Nanobody substitutions at the surface of a Corallococcus STAS domain

A glutamate, flanked on its helix by a lysine and an isoleucine, marks the site where a nanobody is modelled against a STAS domain-containing protein from Corallococcus. The structures and outcomes described here all come from computation, and none has been measured in an assay.

Target sequence: MEPSSATVRTLTPTESELAGAGVPLLLADAQRAFSAGVTTLLLDLRRVSRLDARAADTLVRLARRAPGHVRLVLLSPAPSARFILQALRLKEIFEIHEDAAEVLRAAS

Starting nanobody: QVQLVETGGGLVQAGGSLRLSCAASGSISSIIKMGWFRQAPGKEREFVATIAIRLGIPYYADSVKGRFTISRDNGKNMVYLQMHSLKPEDTAIYYCAAKTNPKPNNEGNYKYWGQGTQVTVSS

Modelled complex:
Amino acid sequence: MEPSSATVRTLTPTESELAGAGVPLLLADAQRAFSAGVTTLLLDLRRVSRLDARAADTLVRLARRAPGHVRLVLLSPAPSARFILQALRLKEIFEIHEDAAEVLRAAS
Amino acid sequence: QVQLVETGGGLVQAGGSLRLSCAASGSISSIIKMGWFRQAPGKEREFVATIAIRLGIPYYADSVKGRFTISRDNGKNMVYLQMHSLKPEDTAIYYCAAKTNPKPNNEGNYKYWGQGTQVTVSS
């Protein structure tokens, strides 16, 4: 079943928003997207060079806020980030893609 | 392959409680989420609740939030649906279902299905 319209929201978190003082801002942005009824939340991690356990915890906290019908996507994380995502099994709650076109094709 | 077996269905008075269990066997390492759908007579099957097996993140349909609790065991091959404050509209066949991908909780994303267990809530 498809929603009557697909709505994609992209967030481009900084390293501070993933693991530092900016975390509340990222979580608030995600919550606003969920409250607005998005069907897909994309987190663009292409400019993130490092992802540690604190950032992984933030991603889990974000996922816990997501409605079950919302698709959660991470775009092109750095190679070290992919390792941490696998080690913490985050690939089980986030789809990981290299570009946004891949996400849009998978959604249709 | 994966087999899912539900237990715990039955007849209960409105306001009562019931606990459903689902046992998974076979190639269970590929399972990412396990949960429950239900189908009332004459209606489409609808999502009830699911849980991310390894991270323990639960998801609920709005109609059951606050009344139902989904959980899993330490071996991650059993999932439970604790139902409280049951209403006649909860009457349905409850199906255990499992998925191997992180896509949304839509029925079409669930690969494995149990045979279902009847829950009947009398007024």
């Amino acid at each position: 079943m498809e929603p009557s319209s697909a709505t994609v929201r992209t967030l481009t978190p900084t390293e501070s928003e993933l693991a530092g003082a900016g975390v509340p801002l990222l979580l608030a942005d995600a919550q606003r997207a969920f409250s607005a009824g998005v069907t897909t939340l994309l987190l663009d991690l292409r400019r993130v060079s490092r992802l540690d356990a604190r950032a992984a915890d933030t991603l889990v906290r974000l996922a816990r806020r997501a409605p079950g019908h919302v698709r959660l996507v991470l775009l092109s994380p750095a190679p070290s980030a992919r390792f941490i995502l696998q080690a913490l099994r985050l690939k089980e709650i986030f789809e990981i893609h290299e570009d946004a076109a891949e996400v849009l094709r998978a959604a249709s | 392959q994966v087999q899912l077996v539900e237990t715990g269905g039955g007849l209960v008075q409105a306001g009562g409680s019931l606990r459903l269990s689902c046992a998974a066997s076979g190639s269970i390492s590929s399972i990412i989420k396990m949960g429950w759908f239900r189908q009332a007579p004459g209606k489409e099957r609808e999502f009830v609740a699911t849980i991310a097996i390894r991270l323990g993140i639960p998801y609920y349909a709005d109609s059951v939030k606050g009344r139902f609790t989904i959980s899993r065991d330490n071996g991650k091959n059993m999932v439970y649906l604790q139902m409280h404050s049951l209403k006649p509209e909860d009457t349905a066949i409850y199906y255990c279902a499992a998925k191997t991908n992180p896509k949304p909780n839509n029925e079409g994303n669930y690969k494995y299905w149990g045979q279902g267990t009847q829950v009947t809530v009398s007024s």

Residues are numbered sequentially along each chain, without an antibody numbering scheme. At the outset, the binder's I32 in CDR1 and R54 in CDR2 meet that glutamate, target E92. Binder L55 and I57 in CDR2 and P102 in CDR3 surround target I93, while P104 and N105 in CDR3 reach toward the target's G68 loop. Each step alters the incumbent, the best design so far, and is compared with it.

Step 1. The binder is changed by R54K/P58W, both in CDR2, and predicted binding is impaired. R54 forms a salt bridge with target E92, despite lying near the positive target R89. The shorter lysine touches both residues but loses the bridge, while W58 rests against target R64, which proline only grazes. The lost bridge is a plausible cause, although the two substitutions are not separated. The incumbent stays.

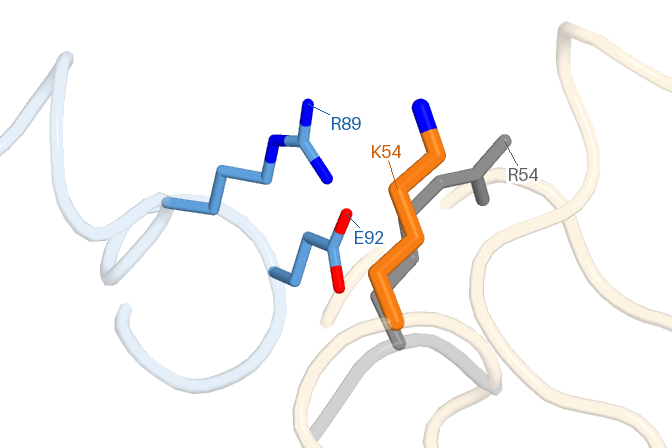
R54K beside target R89 and E92, with the old side chain in gray, the new one in orange and target residues in blue. Throughout, dashed lines are the polar contacts of just the one model drawn; the text counts only contacts that most of the models share.

Step 2. As a variant of the incumbent, K103Y in CDR3 is predicted to be an equally effective binder. Lysine only brushes target E95, on a strand, whereas tyrosine lies against it. The added contact may simply offset the loss of a positive charge near a carboxylate. K103 is retained.

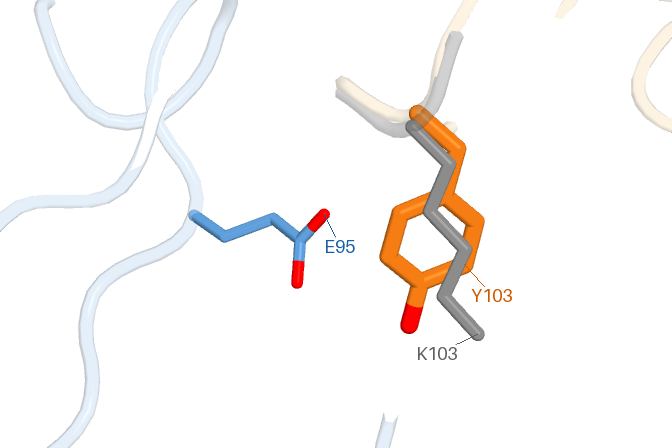
K103Y with target E95.

Step 3. Introduced into the incumbent, P102L produces a large loss in predicted binding. This CDR3 proline sits against target I93, F94 and E95, and with leucine the binder can no longer be placed reliably. Leucine is also nonpolar, so the inference is that proline's compact ring, or its restraint of the backbone, matters here. Proline stays.

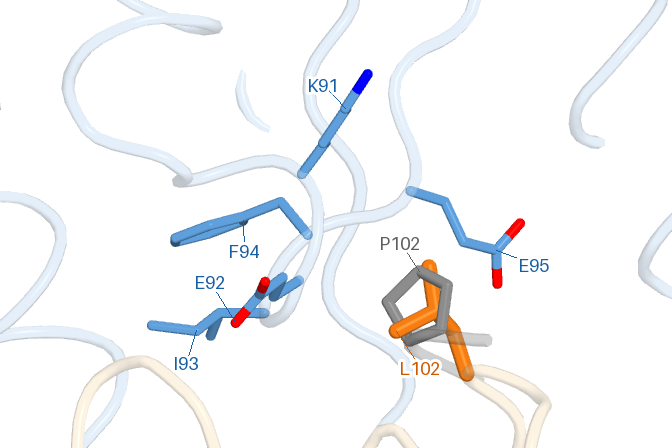
P102L with target K91, E92, I93, F94 and E95.

Step 4. Following P58N/N106S, predicted affinity is maintained. Position 58 in CDR2 gives up its faint touch on target R64, and position 106 in CDR3 makes no consistent contact as either residue. Binder Y59 and P104 gain contacts with target P67 and V70, respectively, without net benefit. Both substituted positions appear peripheral in this design, and neither change is kept.

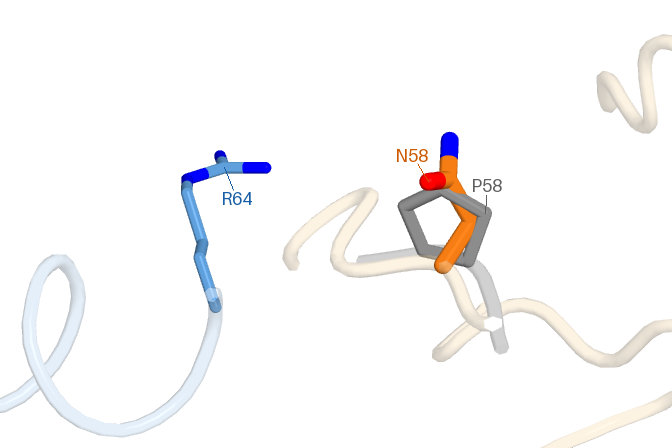
P58N with target R64.

Step 5. The I32T/L55G variant is strongly affinity-reducing in the model, and no dependable complex emerges. In the incumbent, I32 leans on target E92 and L55 covers target I93. Threonine makes the first position more polar, while glycine removes the second side chain and loosens CDR2. Either could be responsible, and both are discarded.

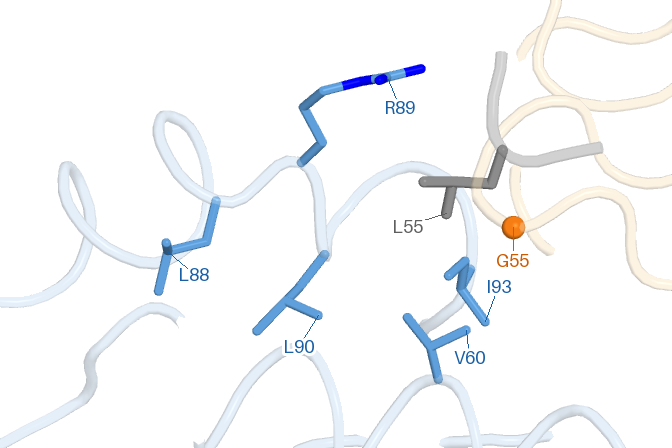
L55G with target V60, L88, R89, L90 and I93.

Step 6. A change is made to the binder, Y59N/P102A/P104L, and the computed outcome is a steep decline. Y59 in CDR2 skims target A63, A66, G68 and I93, and P104 lies against target H69 and R71. The variant has no trustworthy placement for comparison. Step 3 makes the removal of P102 a suspect, but the other substitutions may contribute. The incumbent stands.

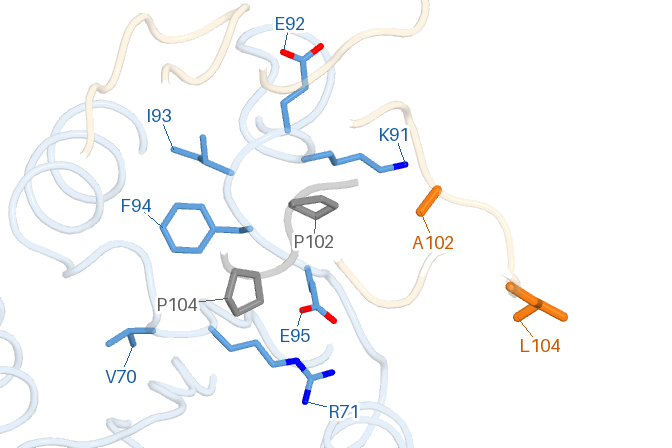
P104L and P102A, laid onto the earlier design's pose, with target V70, R71, K91, E92, I93, F94 and E95.

Step 7. The binder is changed by P104A, and predicted binding is enhanced. Alanine withdraws from target H69 and only grazes target R71 and E95, and binder N105 loses its backbone hydrogen bond with target G68. In CDR2, however, L55 gains a backbone hydrogen bond to target R64, and I57 reaches target A63. A small, less constrained residue in CDR3 may let CDR2 settle against this helix. The variant becomes the incumbent.

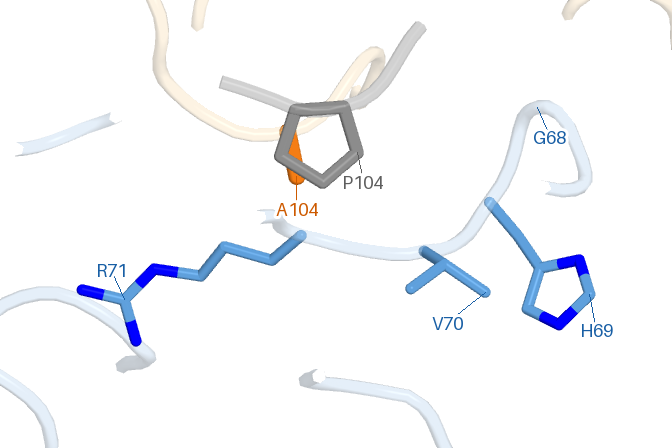
P104A with target G68, H69, V70 and R71.

Step 8. As a variant of the incumbent, I32V/M34T in CDR1 is a stronger predicted binder. Valine preserves the contact with target E92 using one carbon fewer, and position 34 stays clear of the target before and after. Binder K103 now lies against target E95. These small differences do not clearly explain the gain. Both substitutions are carried forward.

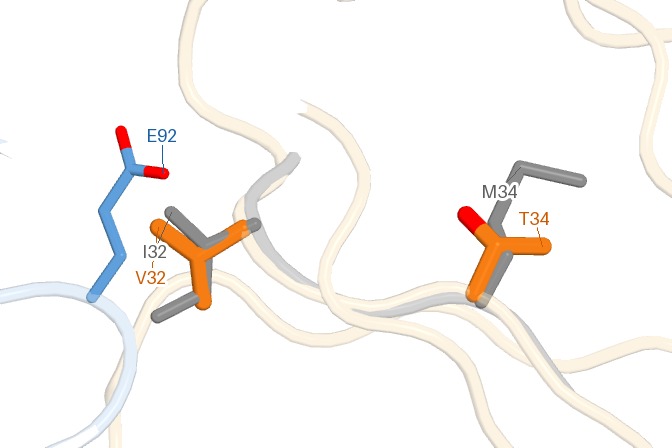
I32V and M34T with target E92.

Step 9. Introduced into the incumbent, K103R/N106Y produces a large loss in modelled binding. Arginine keeps the contact with target E95 and adds target A106, but brings its positive charge close to target R71. Binder position 106 trades a light touch on target S108 for one on target H69, and binder Y60 loses a backbone hydrogen bond with target G68. Charge repulsion is a reasonable, unproven explanation. The pair is dropped.

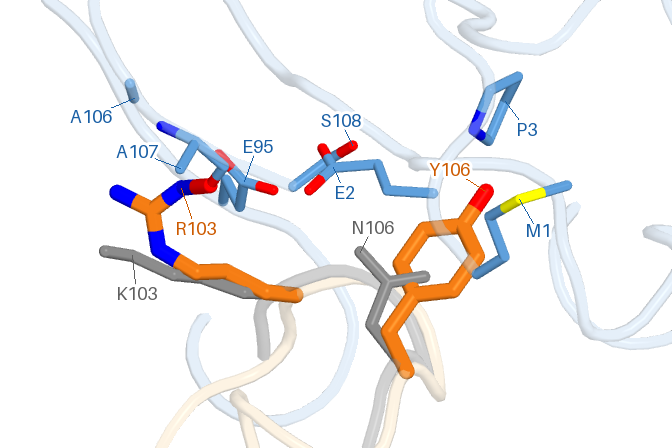
K103R and N106Y with target M1, E2, P3, E95, A106, A107 and S108.

Step 10. Following V32F/P102R, predicted affinity decreases sharply, and the model finds no convincing arrangement of the two proteins. Phenylalanine adds bulk where valine meets target E92. Arginine puts a long, charged chain where proline now spans target K91 through E95. The loss of proline could suffice, so the effect of F32 remains unknown. Neither is kept.

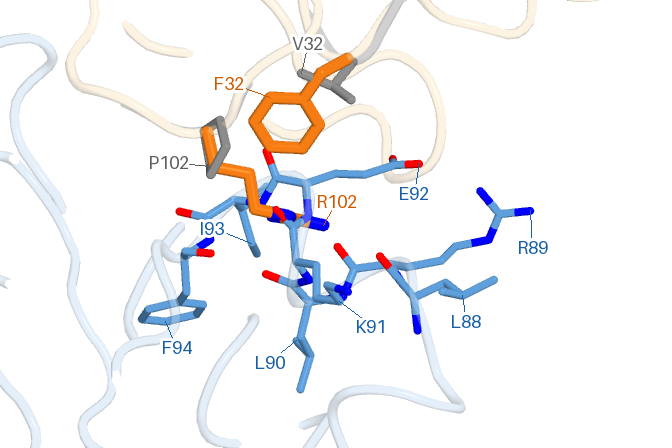
P102R and V32F, laid onto the earlier design's pose, with target L88, R89, L90, K91, E92, I93 and F94.

Step 11. The K33S/N106Y variant is predicted to be affinity-enhancing. Serine in CDR1 gives up lysine's marginal contact with target E92. Tyrosine, much broader than asparagine, rests against target M1, E2 and S108, at the two ends of the chain. This added surface may help, although binder P102 loses target K91 and binder Y60 again loses its bond with target G68. Y106 can evidently be accommodated, which strengthens the suspicion of R103 in step 9. Both substitutions enter the incumbent.

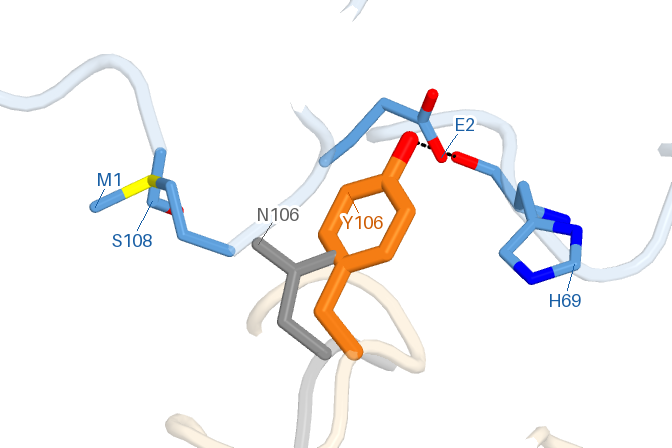
N106Y with target M1, E2, H69 and S108.

Step 12. A change is made to the binder, K103N/Y106G, and the predicted outcome is a marked decline. The short, neutral asparagine scarcely reaches target E95, and glycine forfeits the tyrosine's contacts. Binder R54 and L55 gain backbone hydrogen bonds to target E92, and I57 gains contact with target V60, but these apparently cannot repay what CDR3 loses. The incumbent is unchanged.

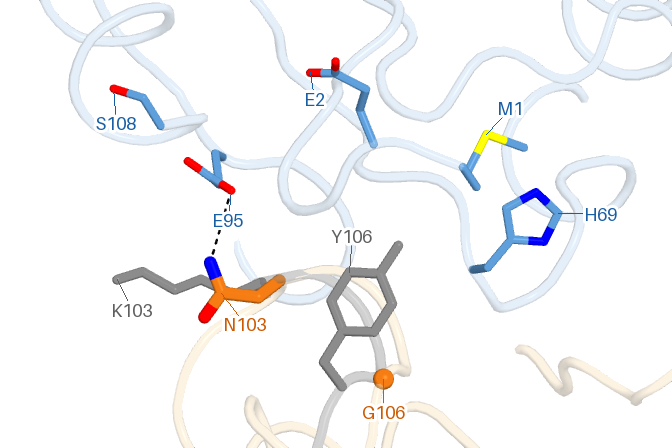
Y106G and K103N with target M1, E2, H69, E95 and S108.

Step 13. The binder is changed by A52I/T100D/N105D, and modelled binding is severely impaired. Isoleucine in CDR2 presses on target I93, which alanine only brushes, while position 100 in CDR3 remains out of contact. N105 hydrogen bonds to the backbone of target G68, and D105 now does so through its own backbone. The binder shifts, and its framework residue F47 leaves target G68. Crowding or the two new negative charges could be responsible. All three are rejected.

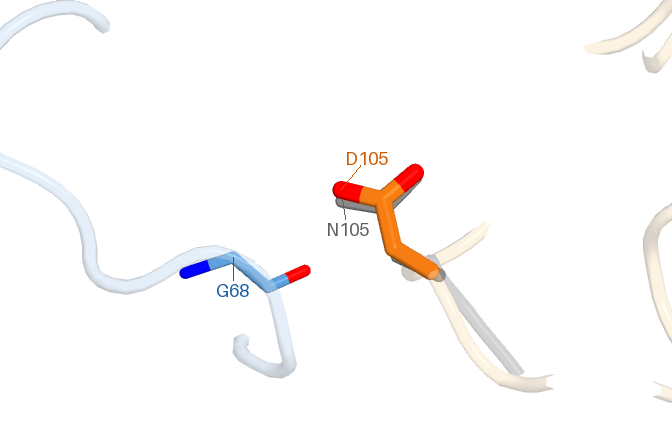
N105D with target G68.

Step 14. As a variant of the incumbent, R54Y/Y59T is a weaker predicted binder. Y54 touches target R89 and E92 and makes a backbone hydrogen bond to the latter, but cannot form the salt bridge. The smaller T59 only skims target A66 and G68. Neighboring CDR2 residues gain contacts with target E92, while binder F47, P102 and K103 each lose a contact. As in step 1, a decline accompanies loss of the bridge, again alongside a second substitution. R54 and Y59 stay.

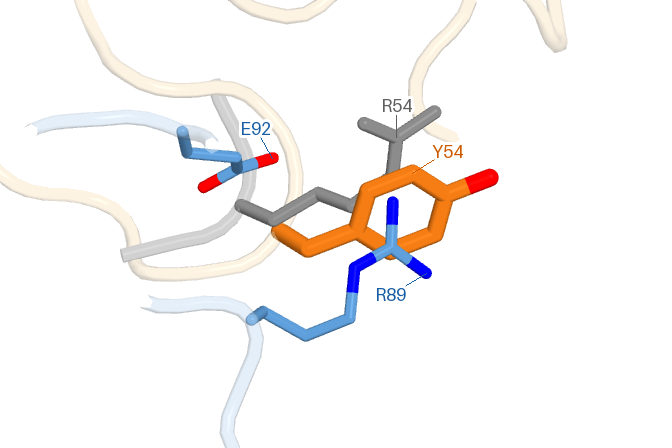
R54Y with target R89 and E92.

Step 15. Introduced into the incumbent, A52T/P102Q produces a large loss in computed binding. T52 contacts target I93 and hydrogen bonds to target E92. Q102 keeps most of proline's contacts and adds hydrogen bonds to the backbone of target K91 and F94. Yet binder R54 loses its salt bridge, and K103 leaves target E95. New hydrogen bonds seem a poor exchange for the original fit, and the pair is set aside.

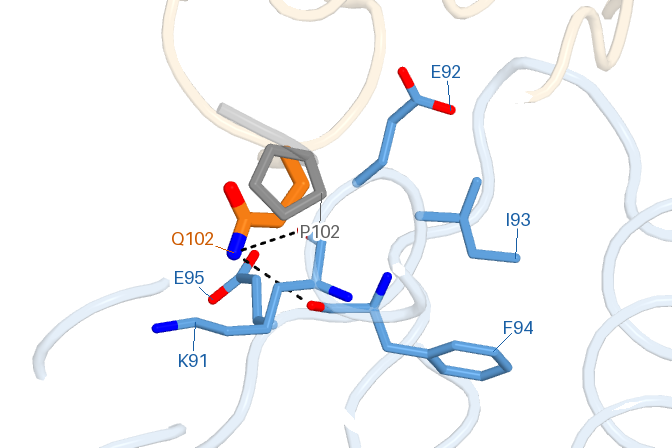
P102Q with target K91, E92, I93, F94 and E95.

Step 16. Following P102R/G108W, predicted affinity decreases greatly, with no credible binding geometry. Binder G108 in CDR3 has no regular target contact, although tryptophan could disturb the loop. The likelier cause is removal of the proline from target E92 through E95, since leucine, alanine, glutamine and arginine at position 102 all accompany large losses. The incumbent remains.

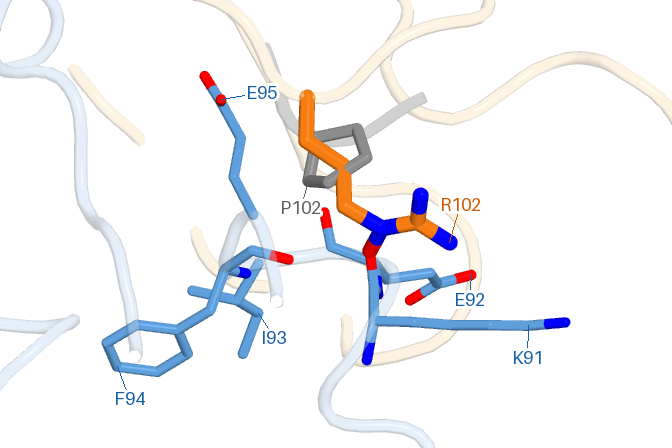
P102R with target K91, E92, I93, F94 and E95.

Step 17. The G56Y/P58I/E107P variant is affinity-enhancing by prediction. In CDR2, Y56 makes a backbone hydrogen bond to target R64, which glycine only grazes, and I58 loses proline's slight contact with that arginine. Position 107 in CDR3 stays off the target. Binder Y59 gains a hydrogen bond to the backbone of target A63 and contacts with target A66 and P67. This suggests a better seated CDR2, though no single substitution can be credited. All three are kept.

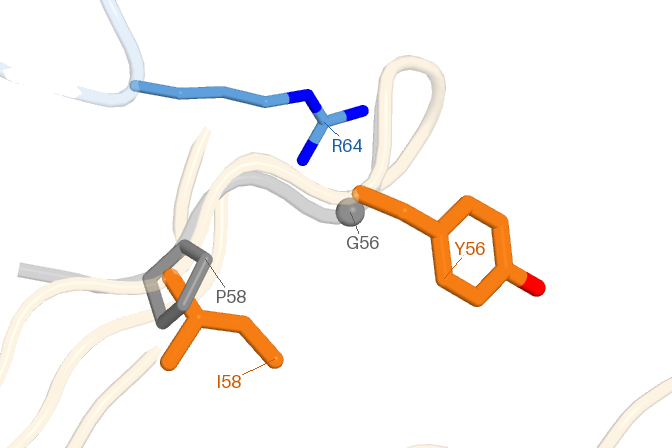
G56Y and P58I with target R64.

The best design overall is the product of step 17. It carries I32V/K33S/M34T/G56Y/P58I/P104A/N106Y/E107P, has a confidently modelled interface, and is predicted to bind far better than the starting nanobody.

Final nanobody: QVQLVETGGGLVQAGGSLRLSCAASGSISSIVSTGWFRQAPGKEREFVATIAIRLYIIYYADSVKGRFTISRDNGKNMVYLQMHSLKPEDTAIYYCAAKTNPKANYPGNYKYWGQGTQVTVSS

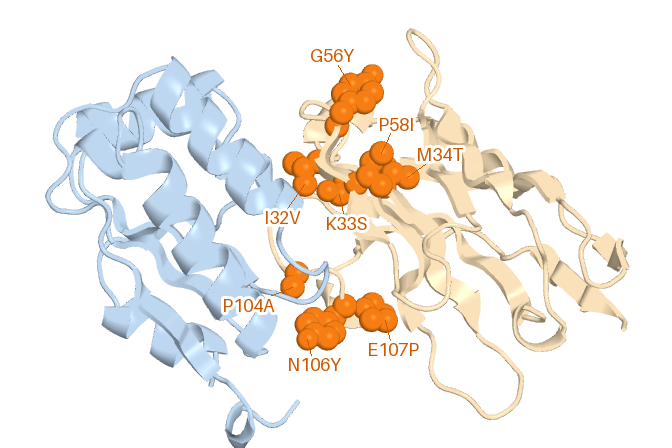
The whole final complex, with the target in pale blue, the binder in pale orange and side chains that differ from the start as orange spheres.

The predictions favor a binder that surrounds target I93 with nonpolar side chains, supplied by L55, I57 and above all P102. At target E92 they favor the salt bridge from R54, with a modest aliphatic residue such as V32 alongside. Along target A63 to G68, they favor backbone hydrogen bonds from CDR2 and the broad ring of Y59, with F47 and N105 also meeting the target glycine. CDR3 does well with a small alanine at 104, the only gain traced to a single substitution, and with tyrosine at 106, which finally rests on and hydrogen bonds to target H69.

The clearest thing to avoid is replacing P102. On the weaker evidence of combined substitutions, the predictions also disfavor losing the R54 salt bridge, reducing L55 or Y106 to glycine, enlarging A52, and placing arginine at 103 near target R71.